The starting design was an antibody Fv modelled against a DUF3297 family protein from Burkholderiales. Its VH loops gathered around one target loop, while VL reached across the neighbouring surface.

Target sequence: MNGTTQLPPLPDRLSIDPRSPHHVAAVFEHDVGIRLNDKERQDVEEYCISEGWIKVPAGKTLDRKGHPLLIKLKGKVEAFYR

Starting design: VH: EVQLQESGPSLVKPSQTLSLTCSVTGDSDSRDVWSWIRKFPGNKLEYMGYIDYRGFALYHPSLKSRISITRDTSKNQYYLQLNSVTTEDTATYYCASYYEGVWGAGTTVTVSS VL: DIVLTQSPATLSVTPGDSVSLSCRASQSVFEKLHWYQQKSHESPRLLIKYVYFLASGIPSRFSGSGSGTDFTLSINSVETEDFGMYFCQQSYRLLKTFGGGTKLEIK

All structures and effects on binding here are computational predictions, not measurements. Numbering runs sequentially along each chain, and residues without a VH or VL label belong to the target.

Target Pro18 sat against VH Val33, Tyr50, Tyr98 and Tyr99 and VL Leu94. Next door, Arg19 formed salt bridges with VH Asp29, Asp32 and Glu100. Further out, VH Lys64 paired with Glu29, VL Lys32 paired with Glu45, and VL aromatic rings lay against Gln42, Asp43, Lys60, Leu62 and Pro68.

The first mutant combined VL phenylalanine 30 to tyrosine with VL leucine 95 to arginine, and was predicted to be a poorer binder than the start. In CDR-L1, the tyrosine gained a hydrogen bond to Gln42 but gave up the phenylalanine's packing on Asp43. The arginine in CDR-L3 only grazed Glu29, so its new charge probably earned little.

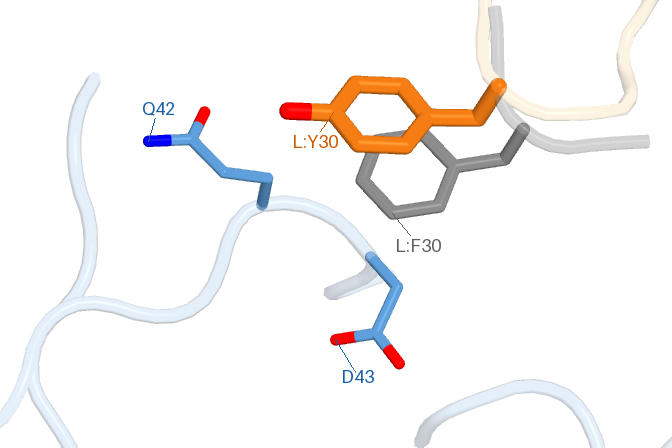
VL phenylalanine 30 to tyrosine beside Gln42 and Asp43, with the old side chain gray, the new one orange and target residues blue. Throughout, dashed lines are the polar contacts of just the one model drawn; the text goes by what most predictions agree on, which may be fewer bonds.

VH aspartate 32 to glutamine, VL phenylalanine 30 to tyrosine and VL lysine 32 to aspartate together had a strongly negative computed effect on binding. The mutant could not be placed reliably. The original VH Asp32 and VL Lys32 had paired with Arg19 and Glu45, so neutralizing one and reversing the other plausibly spoiled the charge match.

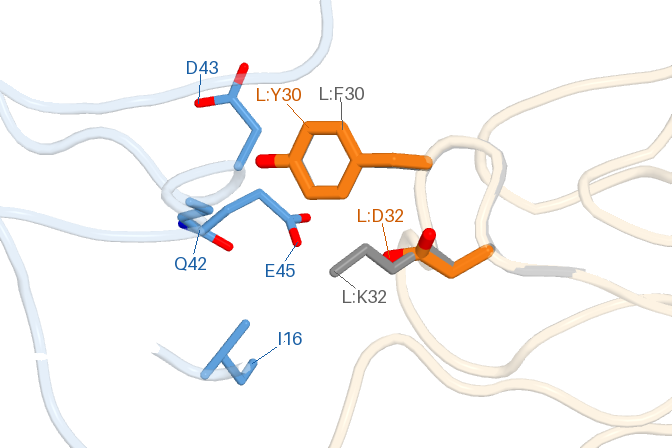
VL phenylalanine 30 to tyrosine and lysine 32 to aspartate, overlaid on the earlier pose with Ile16, Gln42, Asp43 and Glu45.

VH tyrosine 50 to phenylalanine with VL leucine 94 to glutamate gave a much looser predicted binder than the running best. Its position on the target was uncertain. Phenylalanine lacks the hydroxyl that had bonded to His23, and glutamate brought a charge to the spot where leucine had nestled among Ile16, Pro18, His23 and Phe28. Either could have been costly.

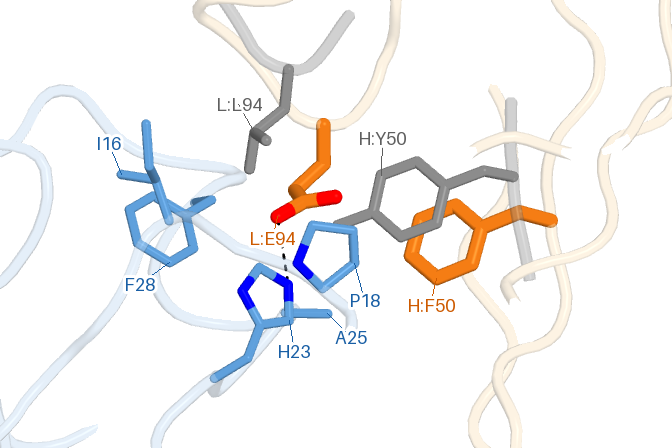
VL leucine 94 to glutamate and VH tyrosine 50 to phenylalanine, with Ile16, Pro18, His23, Ala25 and Phe28.

With VH serine 28 to valine and VL phenylalanine 30 to tyrosine, predicted binding strength seemed lower than for the running best. Neither residue at VH 28 made lasting contact with the target. The tyrosine kept Gln42 but again let go of Asp43, which casts suspicion on it without isolating it.

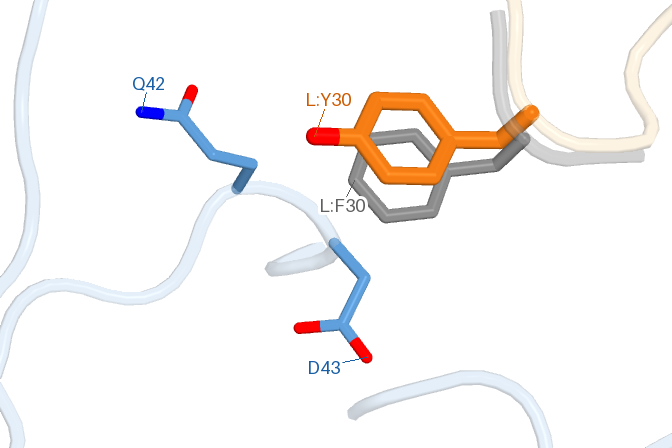
VL phenylalanine 30 to tyrosine, shown with Gln42 and Asp43.

A mutant pairing VH aspartate 52 to glycine with VL phenylalanine 30 to tyrosine was judged far worse in modelled binding. The aspartate in CDR-H2 had brushed Pro18 and His23, while glycine brushed only Pro18, and nearby VH Arg54 lost its hydrogen bond to the His23 backbone. Glycine may have made the loop too flexible. The tyrosine once more packed on Gln42 alone.

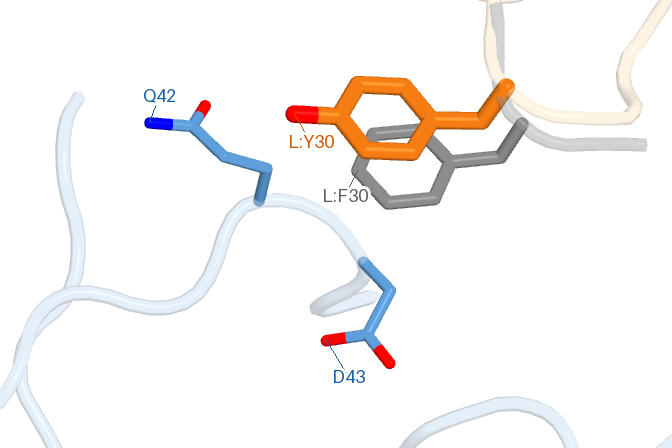
Gln42 and Asp43 next to the edit of VL phenylalanine 30 to tyrosine.

With VH aspartate 29 to glutamate and VH valine 33 to aspartate applied, binding was expected to be sharply reduced. No dependable pose emerged. Glutamate preserved the charge that had paired with Arg19, but aspartate replaced a hydrophobic side chain resting on Pro18 and Arg19. Burying a carboxylate there seems the likelier problem.

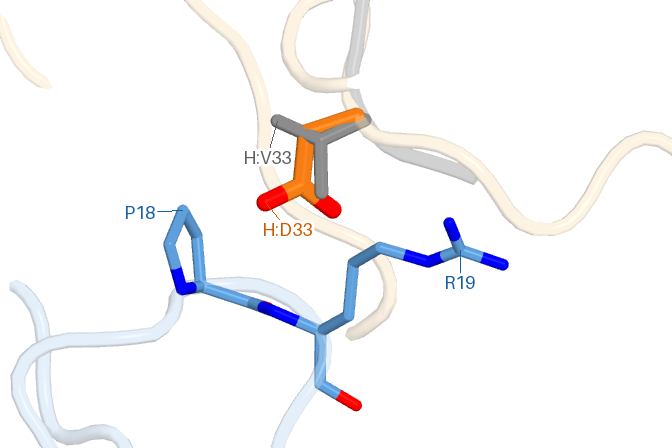
VH valine 33 to aspartate, laid onto the earlier pose with Pro18 and Arg19.

VH tyrosine 99 to isoleucine was predicted to leave a poorer binder than the running best. This CDR-H3 tyrosine had hydrogen-bonded to Asp17 and lain across Asp17, Pro18, Arg19 and His67. Isoleucine reached only the last two, and VH Asp32 lost its salt bridge to Arg19. Those losses may have contributed, as might the fit of a branched side chain in the loop.

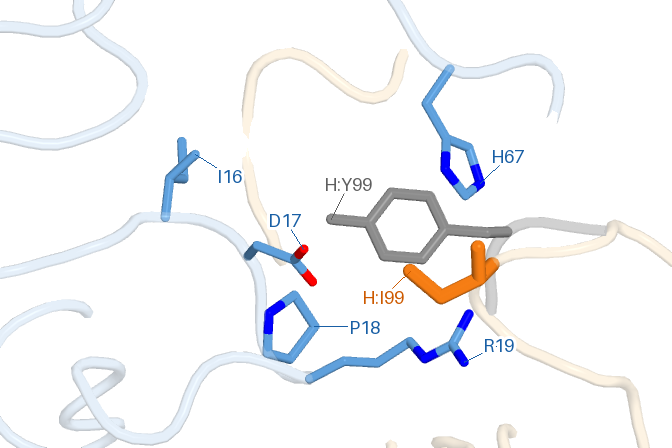
VH tyrosine 99 to isoleucine, with Ile16, Asp17, Pro18, Arg19 and His67.

For VH aspartate 52 to asparagine, the computed outcome was positive for binding. Where aspartate had only skimmed the target, asparagine packed on Pro18 and hydrogen-bonded to its backbone. An amide can donate a hydrogen bond to a carbonyl, which a charged carboxylate cannot. That apparently outweighed losing the bridge from VH Asp29 to Arg19 and the bond from VH Arg54 to His23. This mutant became the running best.

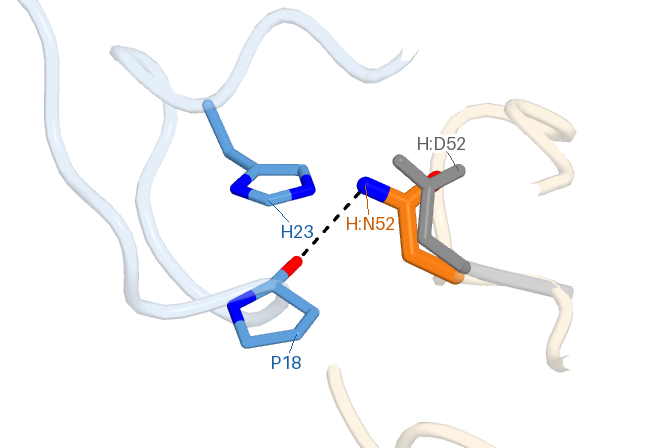
VH aspartate 52 to asparagine beside Pro18 and His23.

Next came VH phenylalanine 56 to tyrosine, VL lysine 32 to histidine and VL phenylalanine 53 to tyrosine, together yielding a much looser predicted binder. VH 56 stayed at the fringe of His23 and Ala25, while VL Tyr53 kept Leu62 and added a hydrogen bond to the Lys60 backbone. The mostly uncharged histidine, however, lost the salt bridge to Glu45, the most obvious candidate for the decline.

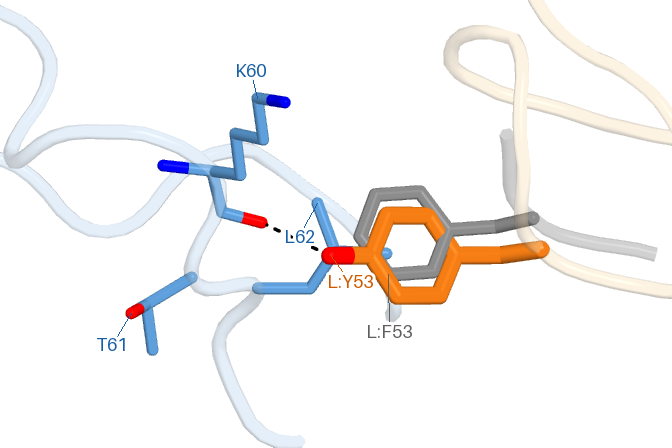
VL phenylalanine 53 to tyrosine, with Lys60, Thr61 and Leu62.

For VH arginine 54 to lysine, VH tyrosine 99 to aspartate and VL phenylalanine 53 to histidine, modelled binding seemed level with the running best. The lysine kept the hydrogen bond to the Pro21 backbone and, along with VH Arg31, packed on that proline. The histidine bonded to the Lys60 backbone. Meanwhile, VH Asp99 held none of the tyrosine's contacts, VH Asp32 and Glu100 released Arg19, and VH Leu58 left Phe28. Gains and losses may have cancelled, and the edits were set aside.

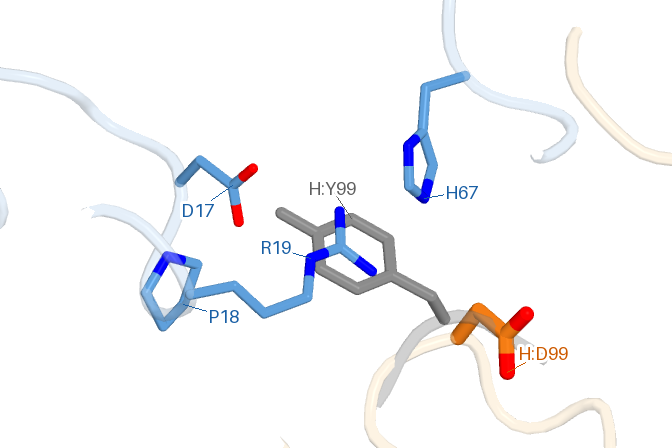
VH tyrosine 99 to aspartate, with Asp17, Pro18, Arg19 and His67.

VH asparagine 52 to valine with VL glutamate 31 to glutamine was judged far worse in predicted binding. Valine still packed on Pro18 but could not hydrogen-bond to it, and VH Tyr53 and VL Leu94 slipped off Arg19 and Pro18, respectively. The glutamine traded packing on Lys60 for a bond to the Gly59 backbone. Though not isolated, the valine result fits a need for a hydrogen-bond donor at VH 52.

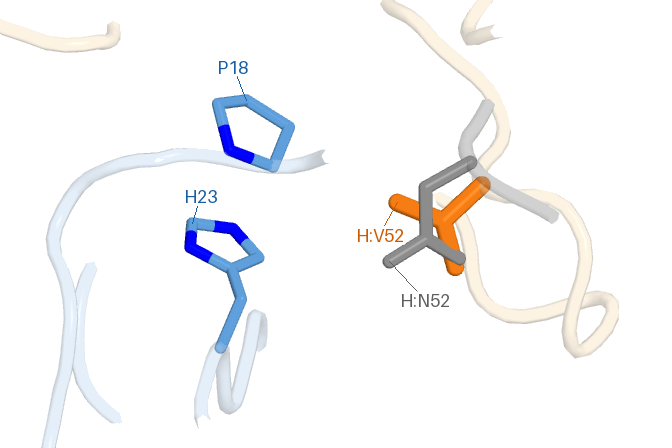
VH asparagine 52 to valine beside Pro18 and His23.

With VL arginine 93 to lysine, binding was expected to be roughly maintained. The CDR-L3 arginine had hardly reached target Asp31, whereas lysine formed a salt bridge with it, and VH Asp29 regained Arg19. Exposed salt bridges often add little because water competes for both partners, which might apply here. The running best stayed as it was.

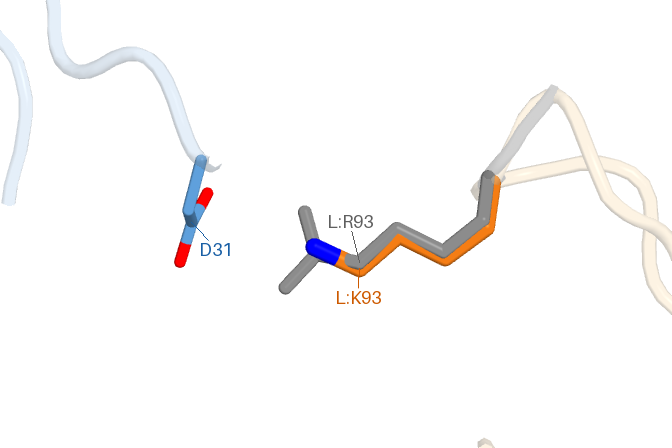
VL arginine 93 to lysine beside target Asp31.

VH tyrosine 99 to aspartate with VL phenylalanine 53 to histidine was predicted to leave binding about unchanged, and was not kept. Again the aspartate had no stable contact and two bridges to Arg19 vanished, while histidine bonded to the Lys60 backbone and VH Tyr98 picked up Arg19. The tyrosine at VH 99 was evidently replaceable in this setting, so lost contacts alone do not explain why isoleucine had fared worse.

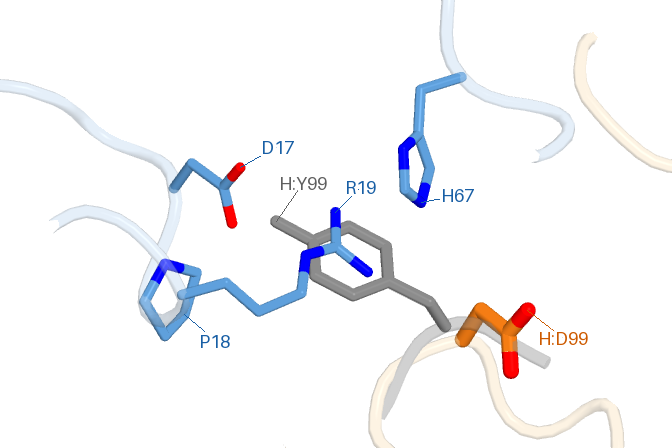
Asp17, Pro18, Arg19 and His67 around the edit of VH tyrosine 99 to aspartate.

The computed effect of VH arginine 54 to lysine with VH tyrosine 98 to phenylalanine was positive for binding. Lysine bonded to the Pro21 backbone as arginine had, and phenylalanine packed on Pro18 as tyrosine had. These unchanged contacts do not explain the gain, nor show which edit supplied it. Both were carried into the new running best.

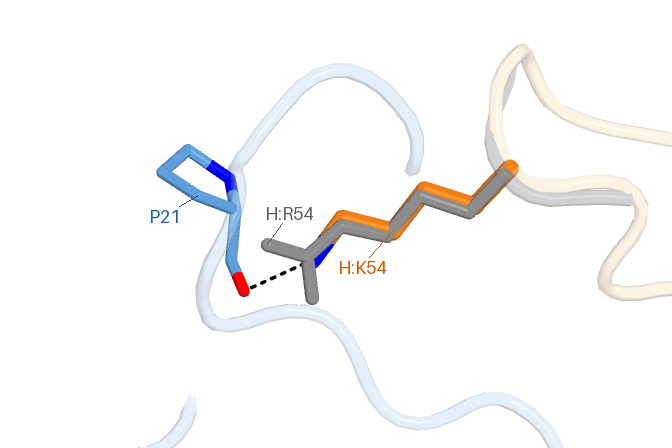
VH arginine 54 to lysine beside Pro21.

VL phenylalanine 53 to leucine with VL tyrosine 92 to isoleucine made a far looser predicted binder. Leucine held Leu62 but lost Lys60. Isoleucine, with no hydroxyl, gave up the hydrogen bond to the Gln42 backbone and only grazed Ile16 and Gln42, while VH Tyr99 lost its packing on Asp17. The smaller aliphatic side chains probably lacked the reach of the rings.

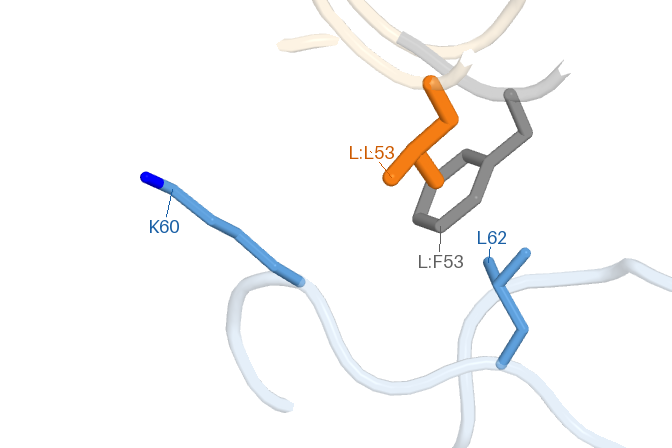
VL phenylalanine 53 to leucine, with Lys60 and Leu62.

For VH phenylalanine 56 to serine, VL phenylalanine 53 to histidine and VL arginine 93 to lysine, predicted binding strength was higher than for the running best. Serine replaced a large hydrophobic ring that had scarcely met His23 and Ala25. Histidine kept Leu62 and exchanged packing on Lys60 for a bond to its backbone, and lysine bridged to Asp31. No edit can take sole credit, particularly since the lysine alone had changed little earlier. All three were kept.

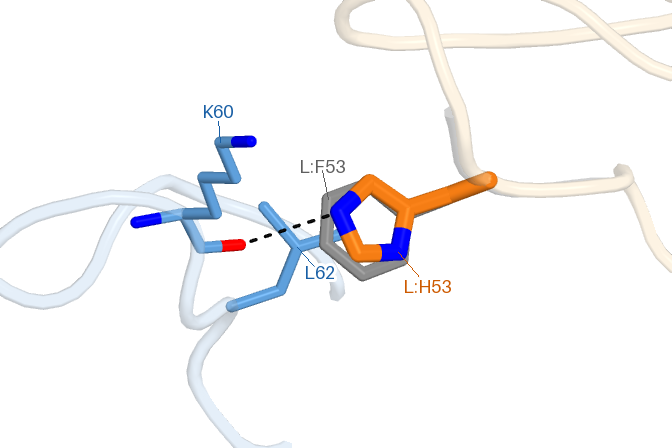
VL phenylalanine 53 to histidine, with Lys60 and Leu62.

That mutant was the overall best, with a confidently modelled interface and far better predicted binding than the start. It carried Asn52, Lys54, Ser56 and Phe98 in VH, and His53 and Lys93 in VL.

Final design: VH: EVQLQESGPSLVKPSQTLSLTCSVTGDSDSRDVWSWIRKFPGNKLEYMGYINYKGSALYHPSLKSRISITRDTSKNQYYLQLNSVTTEDTATYYCASFYEGVWGAGTTVTVSS VL: DIVLTQSPATLSVTPGDSVSLSCRASQSVFEKLHWYQQKSHESPRLLIKYVYHLASGIPSRFSGSGSGTDFTLSINSVETEDFGMYFCQQSYKLLKTFGGGTKLEIK

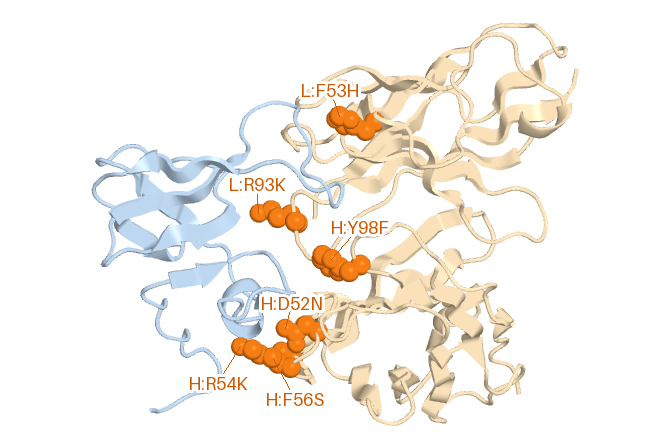
The whole final complex, with the target pale blue, the binder pale orange and side chains that differ from the start as orange spheres.

Above all, the predictions favor a close grip on the target loop around Pro18. That means hydrophobic or aromatic side chains at VH 33, 50 and 98 and VL 94, plus a small neutral donor at VH 52, where asparagine gave the only improvement traced to a single edit. Lysine at VH 54 suits the Pro21 backbone. Arg19 kept an acidic partner in VH Glu100, though it did not need all its original bridges.

Around that core, the favored design offers lysines to Glu29, Asp31 and Glu45 from VH 64, VL 93 and VL 32. It places tyrosine at VL 92 for the Gln42 backbone, histidine at VL 53 for Lys60 and Leu62, and a small polar residue at VH 56. The changes to avoid, mostly inferred from combined edits, are acids at VH 33 or VL 94, loss of the positive charge at VL 32, glycine or valine at VH 52, tyrosine at VL 30, isoleucine at VH 99, and swapping the rings at VL 53 and 92 for aliphatic side chains.